# What does Catechol 2,3-dioxygenase-like lactoylglutathione lyase family enzyme favor in a binder?

Target, Catechol 2,3-dioxygenase-like lactoylglutathione lyase family enzyme: MEFASVRIITADVARLVAFYERVLGVRAAWATAQFAELTAAGGTLAIAGEGTVPLFAPGSARPADNRSVIIEFLVDDVDRAHRDLAGVAADVVTEPTTMPWGNRSLLFRDPDGNLLNLFTPVTPEAVERFARRPRAQPLTREPSAAAEAAPAHRG

Starting binder, the first reference: MSEEERRERARLEARRRRIIALEQRLYRRIRELEEAGDPAYDEEIKRLRRALDRAQSALIEVYRRLGDPDSAEIIFMLKGLRENVREQLRRMQ

Folding the sequences together gives this model.
């Protein structure tokens, strides 16, 4: 079993894709105007129109109804990401903050209200803990140096 | 793959991208007019939906020629869902 992707159902595919293209710094791969994928190291974010929902389970998902899932991205430098995204990430929930578990985090909402966490380990303990992850995952560089996944399970 | 096959594939990929861009413009325009909520736009919305159907039919054909019948089938099914909704609305009027 492999983790493949998360899919967001949205009422406005082009708008939401444009937001994530800016946040991730990548171009989406479009299969149709109602389905696109953004691929980063370690996974794929899929964005699909609400008109696709009846193809797999009518009524099973709705746009802008996520109240529990946080979408997390490892970045090189959370403070720089905050500055670079000032014109994009208008709905900031938590400005860059070093959390008790040693990750620096920026939390903000996408246009559909989904909560995002851009983070990196910054304390010596968090950096070392992150470095012990399986080799298939990106390694944490020293606090100013690399994009690395914080243990999402602690966030 | 021969050079000619590679060139044909490149042409099909370019056409695929252009059709998707047209789809995006059509969905955006339809959304704008529907959100305005003015019955004066009903005929223009119908015209745009017919254009969307034609664009998606062309996209289905491009995917079949590219050897991606699964993408073609998904788009075919999306078209069918919209036609069923339009038919239901016509019966209610």
């Amino acid at each position: 079993m492999e983790f493949a992707s998360v899919r967001i159902i949205t009422a406005d595919v082009a708008r939401l894709v444009a937001f994530y293209e800016r946040v991730l710094g990548v171009r989406a791969a479009w299969a149709t105007a109602q389905f696109a994928e953004l691929t980063a190291a370690g996974g794929t974010l899929a964005i699909a129109g609400e008109g696709t929902v009846p193809l797999f389970a009518p009524g099973s998902a709705r746009p802008a109804d996520n109240r529990s899932v946080i979408i997390e991205f490892l970045v090189d430098d959370v403070d720089r990401a905050h500055r670079d995204l000032a014109g994009v990430a208008a709905d900031v929930v938590t400005e860059p903050t070093t959390m008790p578990w040693g990750n620096r985090s920026l939390l903000f909402r996408d246009p559909d209200g989904n909560l995002l966490n851009l983070f990196t380990p910054v304390t010596p303990e968090a950096v070392e803990r992150f470095a012990r992850r399986p080799r298939a995952q990106p390694l944490t560089r020293e606090p100013s140096a690399a994009a690395e996944a914080a243990p999402a399970h602690r966030g | 793959m021969s050079e000619e096959e590679r060139r044909e594939r490149a042409r099909l990929e370019a056409r695929r991208r252009r059709i998707i861009a047209l789809e995006q413009r059509l969905y955006r325009r339809i959304r704008e007019l529907e959100e305005a909520g003015d019955p004066a736009y009903d005929e223009e919305i119908k015209r745009l939906r017919r254009a969307l159907d034609r664009a998606q039919s062309a996209l289905i054909e491009v995917y079949r020629r590219l050897g991606d019948p699964d993408s073609a089938e998904i788009i075919f099914m999306l078209k069918g869902l919209r036609e069923n909704v339009r038919e239901q609305l016509r019966r209610m009027q």

Every structure and every binding outcome discussed here comes from computation; none has been measured.

## 1. Tyr63 to Phe

Q: Is the Tyr63 to Phe mutant a predicted improvement over the reference for binding the target?

A: No, it's a large step backward in the prediction. Tyr63 sits on the binder's second helix, where its side chain hydrogen-bonds to the backbone of target Ala31 and packs against that residue. Phe keeps the ring but has no hydroxyl, so it cannot make that bond. The likely reason for the fall is this lost polar contact, though the mutant's own placement is too uncertain to read. The reference stays as it is.

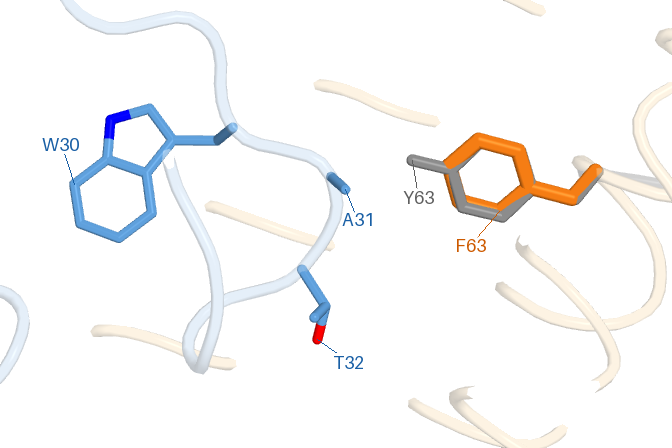
Binder Tyr63 to Phe, gray to orange, with target Trp30, Ala31 and Thr32 in blue; the mutant is laid onto the earlier design's pose. In every panel, a dashed line is a polar contact in that particular model; the description keeps to bonds found in a majority of the models.

## 2. Glu23 to Leu

Q: Following Glu23 to Leu, how does the binder compare with the reference in its predicted binding to the target?

A: It is predicted to bind far worse than the reference. Glu23, on the first helix, hydrogen-bonds to target Thr32 and to the backbone of Ala33, and also packs on Ala33. Leu is greasy and can form no side-chain hydrogen bonds, which probably costs the binder here. The model does not settle on a reliable position for the mutant, so no new contacts can be named. Glu23 stays.

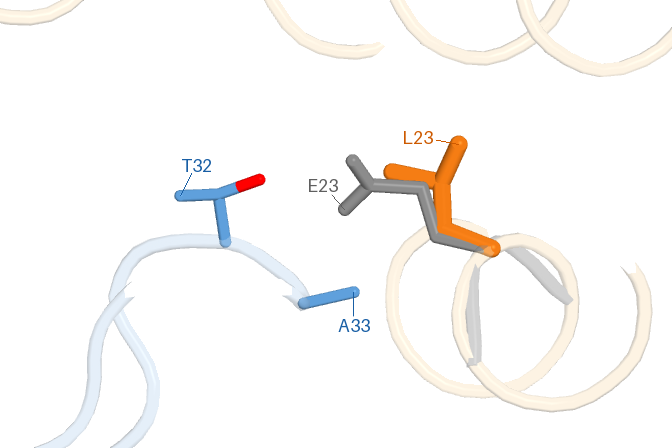
Binder Glu23 to Leu beside target Thr32 and Ala33, with the mutant laid onto the earlier design's pose.

## 3. Glu23 to Tyr

Q: Is predicted binding to the target enhanced by the Glu23 to Tyr mutant?

A: No, it is strongly diminished in the prediction. The same Glu23 contacts with Thr32 and Ala33 are at stake. Tyr brings a hydroxyl, so it is not without polarity, but it is much bulkier and lacks the acid's negative charge. Either difference could matter, and with no dependable pose the contacts cannot say which. The reference keeps its Glu.

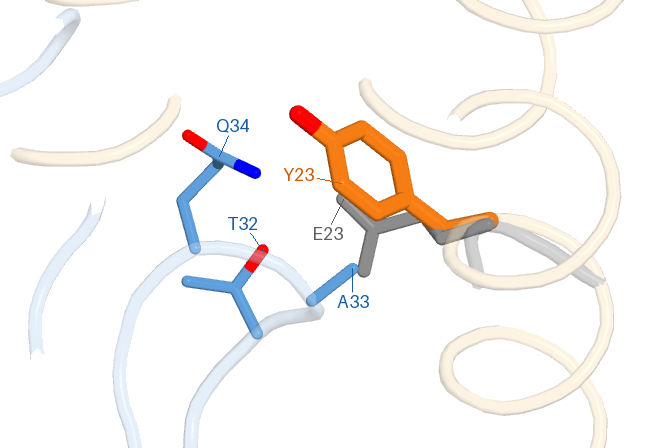
Binder Glu23 to Tyr with target Thr32, Ala33 and Gln34 drawn, the mutant laid onto the earlier design's pose.

## 4. Gln24 to Arg

Q: Is the Gln24 to Arg mutant a predicted improvement over the reference for binding the target?

A: No, the prediction puts it a long way behind. Gln24 is Glu23's neighbor on the first helix, and it packs on target Trp30 and Ala33. Those are largely nonpolar surfaces, so a longer, positively charged side chain is probably a poor match for them. Where Arg would actually settle is left unresolved. Gln24 remains in the reference.

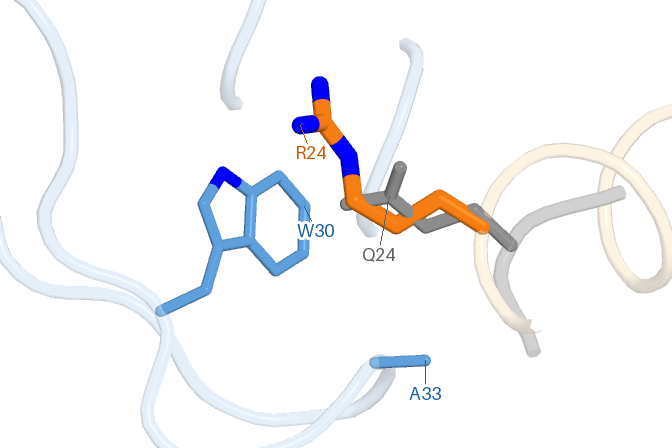
Binder Gln24 to Arg, old side chain gray and new one orange, near target Trp30 and Ala33.

## 5. Val85 to Thr

Q: Following Val85 to Thr, how does the binder compare with the reference in its predicted binding to the target?

A: It is predicted to bind better than the reference. Yet residue 85, on the third helix, has no steady contact with the target either before or after the swap. Thr is more polar than Val and similar in size, but the contacts do not explain the gain. Thr85 is carried forward in the new reference.

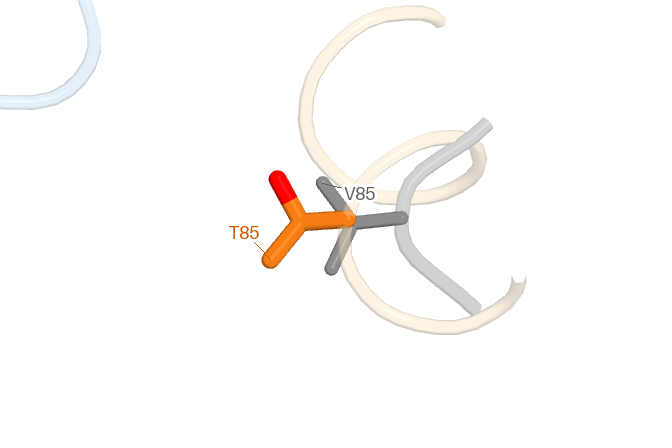
Binder Val85 to Thr; no target residue is close enough to be drawn.

## 6. Glu23 to Lys

Q: Is predicted binding to the target enhanced by the Glu23 to Lys mutant?

A: No, it is greatly diminished in the prediction. In the reference, Glu23 still bonds to Thr32 and to the backbone of Ala33 on the target. Lys is polar and can hydrogen-bond too, but it reverses the charge from negative to positive. That reversal is a plausible cause, though the mutant's pose is too doubtful to show it. Glu23 is kept, along with Thr85.

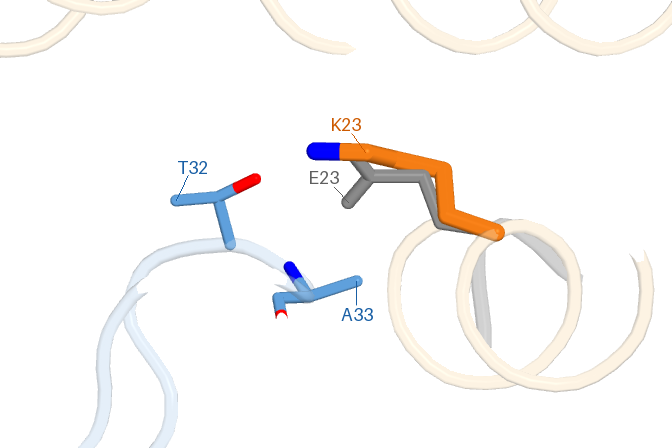
Binder Glu23 to Lys facing target Thr32 and Ala33, shown on the earlier design's pose.

## 7. Glu23 to Gln

Q: Is the Glu23 to Gln mutant a predicted improvement over the reference for binding the target?

A: No, it is again a large predicted step backward. This is the gentlest swap so far at the position: Gln is nearly the same size as Glu and can still hydrogen-bond to groups such as those of Thr32 and Ala33. What it lacks is the negative charge, so the charge itself may matter. No firm pose is available to test that idea. The reference is unchanged.

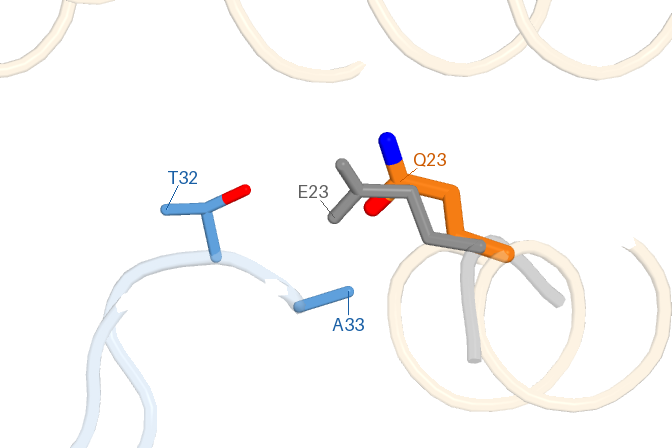
Binder Glu23 to Gln with target Thr32 and Ala33, the mutant laid onto the earlier design's pose.

## 8. Glu23 to Val

Q: Following Glu23 to Val, how does the binder compare with the reference in its predicted binding to the target?

A: It is predicted to bind much worse than the reference. Val is small and nonpolar, so it can replace neither the side-chain hydrogen bonds to Thr32 and Ala33 nor the negative charge. That is the probable reason, although the model offers no pose worth trusting. Glu23 remains.

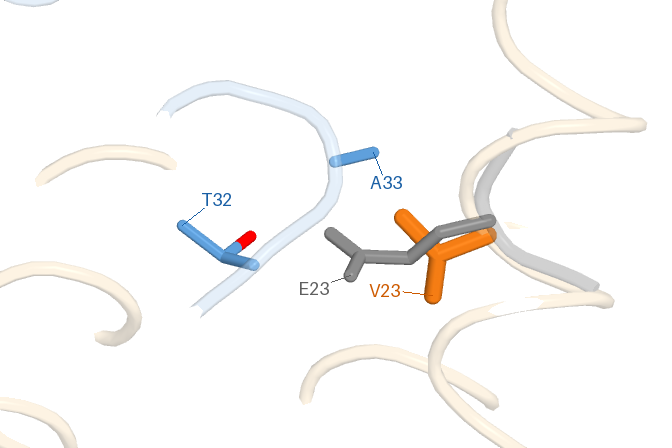
Binder Glu23 to Val near target Thr32 and Ala33, drawn on the earlier design's pose.

## 9. Tyr27 to Lys

Q: Is predicted binding to the target enhanced by the Tyr27 to Lys mutant?

A: No, the prediction shows it sharply diminished. Tyr27 lies further along the first helix and packs on target Ala33 and Gln34. Lys gives up the broad aromatic ring for a flexible, charged chain, which is likely to pack less well there. The new contacts themselves cannot be read with confidence. The reference holds on to Tyr27.

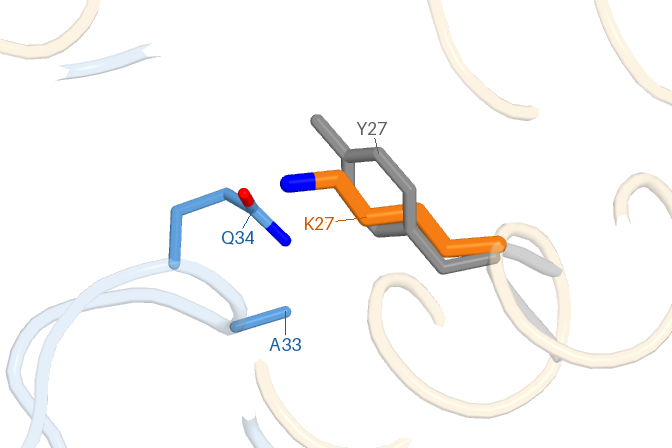
Binder Tyr27 to Lys with target Ala33 and Gln34, the mutant laid onto the earlier design's pose.

## 10. Leu78 to Thr

Q: Is the Leu78 to Thr mutant a predicted improvement over the reference for binding the target?

A: No, it falls far behind in the prediction. Leu78, on the third helix, packs on target Thr52 and Leu55. Thr, smaller and more polar, makes only faint contact with Gly51 and Leu55, so lost hydrophobic packing is a reasonable explanation. Elsewhere, Glu23 loses its hydrogen bond to Thr32, and Leu59 no longer packs on that residue. Leu78 stays.

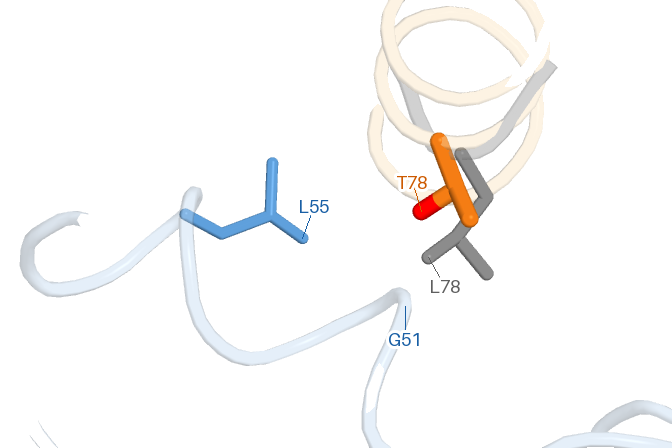
Binder Leu78 to Thr near target Gly51 and Leu55, with the old binder laid onto the new pose.

## 11. Ile20 to Pro, Glu23 to Ala and Leu59 to Phe

Q: Following Ile20 to Pro, Glu23 to Ala and Leu59 to Phe together, how does the binder compare with the reference in its predicted binding to the target?

A: It is predicted to bind far worse than the reference. Ile20 packs on target Trp30, Ala31 and Thr32; Glu23 bonds to Thr32 and Ala33; Leu59, on the second helix, packs on Thr32. Pro tends to disrupt helices and Ala removes the acid, so either could plausibly do harm, but the three swaps arrive together and the blame cannot be divided. None of the new side chains has a clear placement, and none is kept.

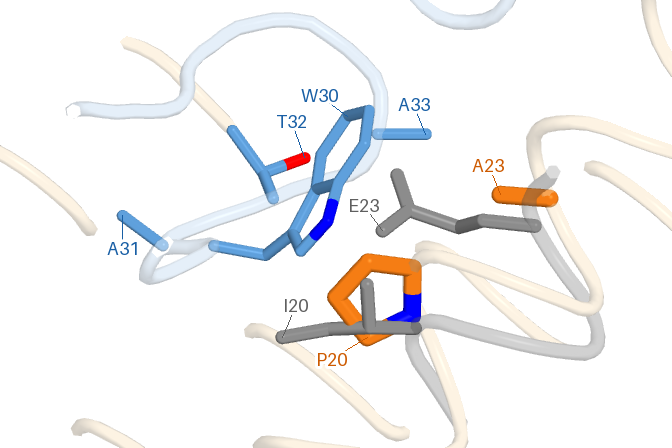
Binder Ile20 to Pro and Glu23 to Ala, with target Trp30, Ala31, Thr32 and Ala33, laid onto the earlier design's pose.

## 12. Ile20 to Met

Q: Is predicted binding to the target enhanced by the Ile20 to Met mutant?

A: No, it is heavily diminished in the prediction. Met is hydrophobic, like the Ile that packs on Trp30, Ala31 and Thr32, so loss of greasiness is not an obvious culprit. Met is longer and unbranched, and that change of shape may be what fails to suit the site. Without a convincing pose this stays a guess. Ile20 is retained.

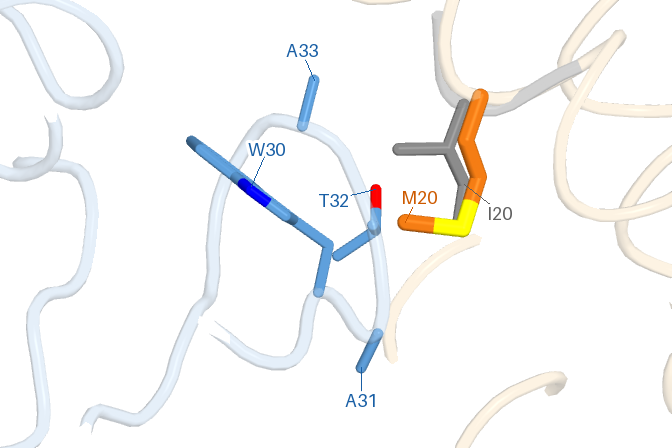
Binder Ile20 to Met beside target Trp30, Ala31, Thr32 and Ala33, drawn on the earlier design's pose.

## 13. Ile74 to Phe

Q: Is the Ile74 to Phe mutant a predicted improvement over the reference for binding the target?

A: Yes, it's a predicted improvement. Ile74, on the third helix, only grazes target Leu55. Phe74 packs on Thr32, Phe35, Thr52 and Leu55, and its larger aromatic surface probably accounts for the gain. Around it, Glu23 adds packing on Thr32, Tyr63 packs on Ala31, and Leu78 trades Leu55 for Gln34. Phe74 joins Thr85 in the new reference.

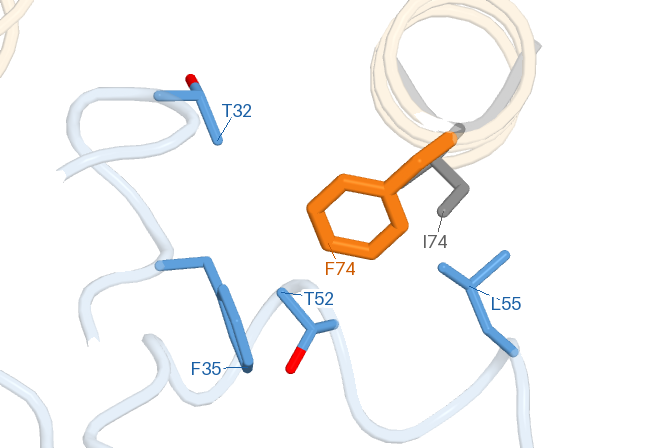
Binder Ile74 to Phe with target Thr32, Phe35, Thr52 and Leu55 in blue.

## 14. Gln24 to Ile, Asp53 to Ser and Leu59 to Phe

Q: Following Gln24 to Ile, Asp53 to Ser and Leu59 to Phe together, how does the binder compare with the reference in its predicted binding to the target?

A: It is predicted to bind better than the reference. Gln24 packs on target Ala33, while Ile24 packs on both Trp30 and Ala33. Phe59 still packs on Thr32, as Leu59 does, and residue 53 has no steady target contact either way. The whole pose also shifts: Phe74 gains Ala31, Met77 gains Thr32 and Phe35, and Glu23 loses its contacts with Thr32 and its hydrogen bond to Ala33. Added hydrophobic contact may help, but no single swap can claim the credit. All three enter the reference.

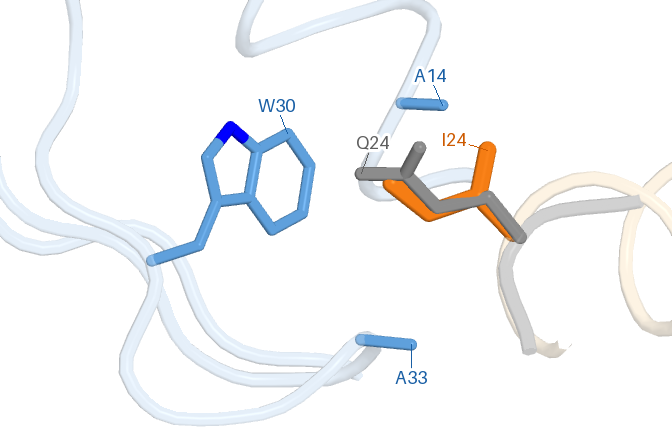
Binder Gln24 to Ile, gray to orange, with target Ala14, Trp30 and Ala33.

## 15. Ile20 to Thr

Q: Is predicted binding to the target enhanced by the Ile20 to Thr mutant?

A: No, it is markedly diminished in the prediction. Ile20 packs on target Trp30 and Thr32; Thr20 keeps Trp30 but loses Thr32. Thr is branched like Ile but less hydrophobic, which probably weakens the packing. Met77, on the third helix, also loses its contacts with Thr32, Thr52 and Leu55. Ile20 stays in the reference.

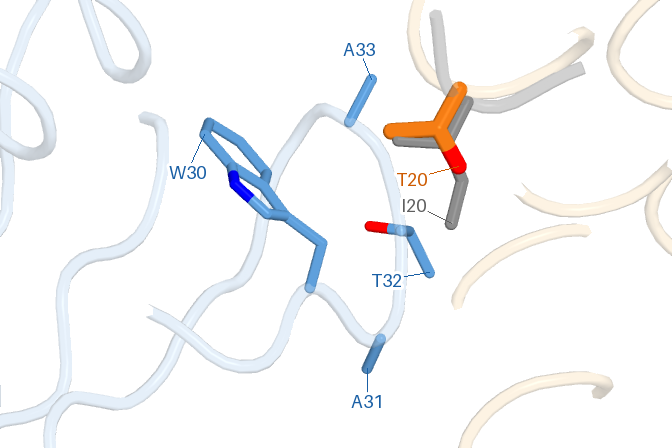
Binder Ile20 to Thr with target Trp30, Ala31, Thr32 and Ala33.

## 16. Tyr27 to Phe

Q: Is the Tyr27 to Phe mutant a predicted improvement over the reference for binding the target?

A: No, it's a large predicted step backward. Phe27 packs on target Ala33 and Gln34 just as Tyr27 does, so the ring alone is evidently not enough. The missing hydroxyl may matter, but no hydrogen bond from Tyr27 to the target is seen, so its role is unclear. Elsewhere, Arg16 loses its hydrogen bond to the backbone of Trp30, and Met77 loses Thr32 and Phe35. Tyr27 is kept.

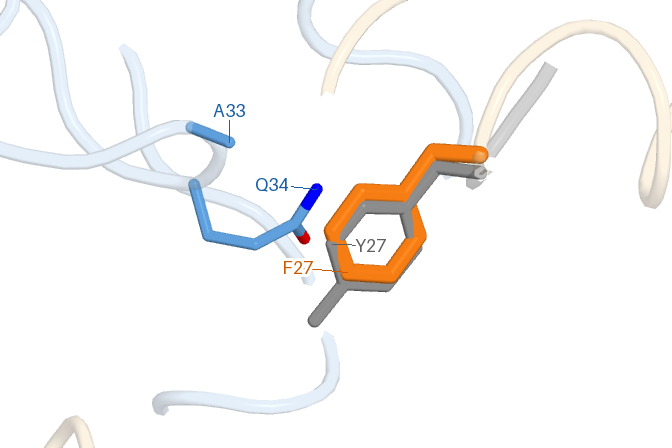
Binder Tyr27 to Phe near target Ala33 and Gln34.

## What the target wants

The overall best is the reference carrying Thr85, Phe74, Ile24, Ser53 and Phe59, predicted to bind far better than the starting binder: MSEEERRERARLEARRRRIIALEIRLYRRIRELEEAGDPAYDEEIKRLRRALSRAQSAFIEVYRRLGDPDSAEFIFMLKGLRENTREQLRRMQ

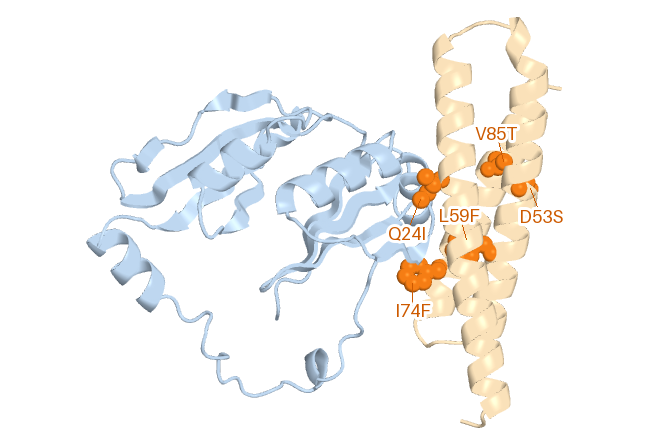
The whole final complex, target pale blue and binder pale orange, with the side chains that differ from the start as orange spheres.

Q: So what do the predictions favor against this target?

A: They favor a hydrophobic face laid over the target's strand from Trp30 to Phe35 and the nearby Gly51, Thr52 and Leu55, with a few polar contacts at its edges. On the binder's first helix, position 20 wants Ile: Met and Thr both fail alone, so neither greasiness nor branching is sufficient by itself. Position 24 tolerates Ile, in company with other swaps, but not Arg. Position 27 wants Tyr, since neither Lys nor Phe will do.

Position 23 calls for care. Leu, Tyr, Lys, Gln and Val all fail there, and all lack Glu's negative charge. But those swaps precede the shift in pose, after which Glu23 no longer shows its contacts, so its present importance is untested.

On the second helix, Tyr63 is best left with its hydroxyl, while Phe59 is acceptable as part of a group. On the third, a large aromatic at 74 is favored, and Leu78 should not give way to Thr. Arg16, Arg31 and Asn84 make polar contacts in the final model, to Trp30, to Ala11 and Asp12, and to Gly51, but no swap tests them.

What should be avoided is charge against Trp30 and Ala33, or trimming a side chain because the change looks small. Thr85 is a reminder that a predicted gain can also come from a residue that never steadily touches the target.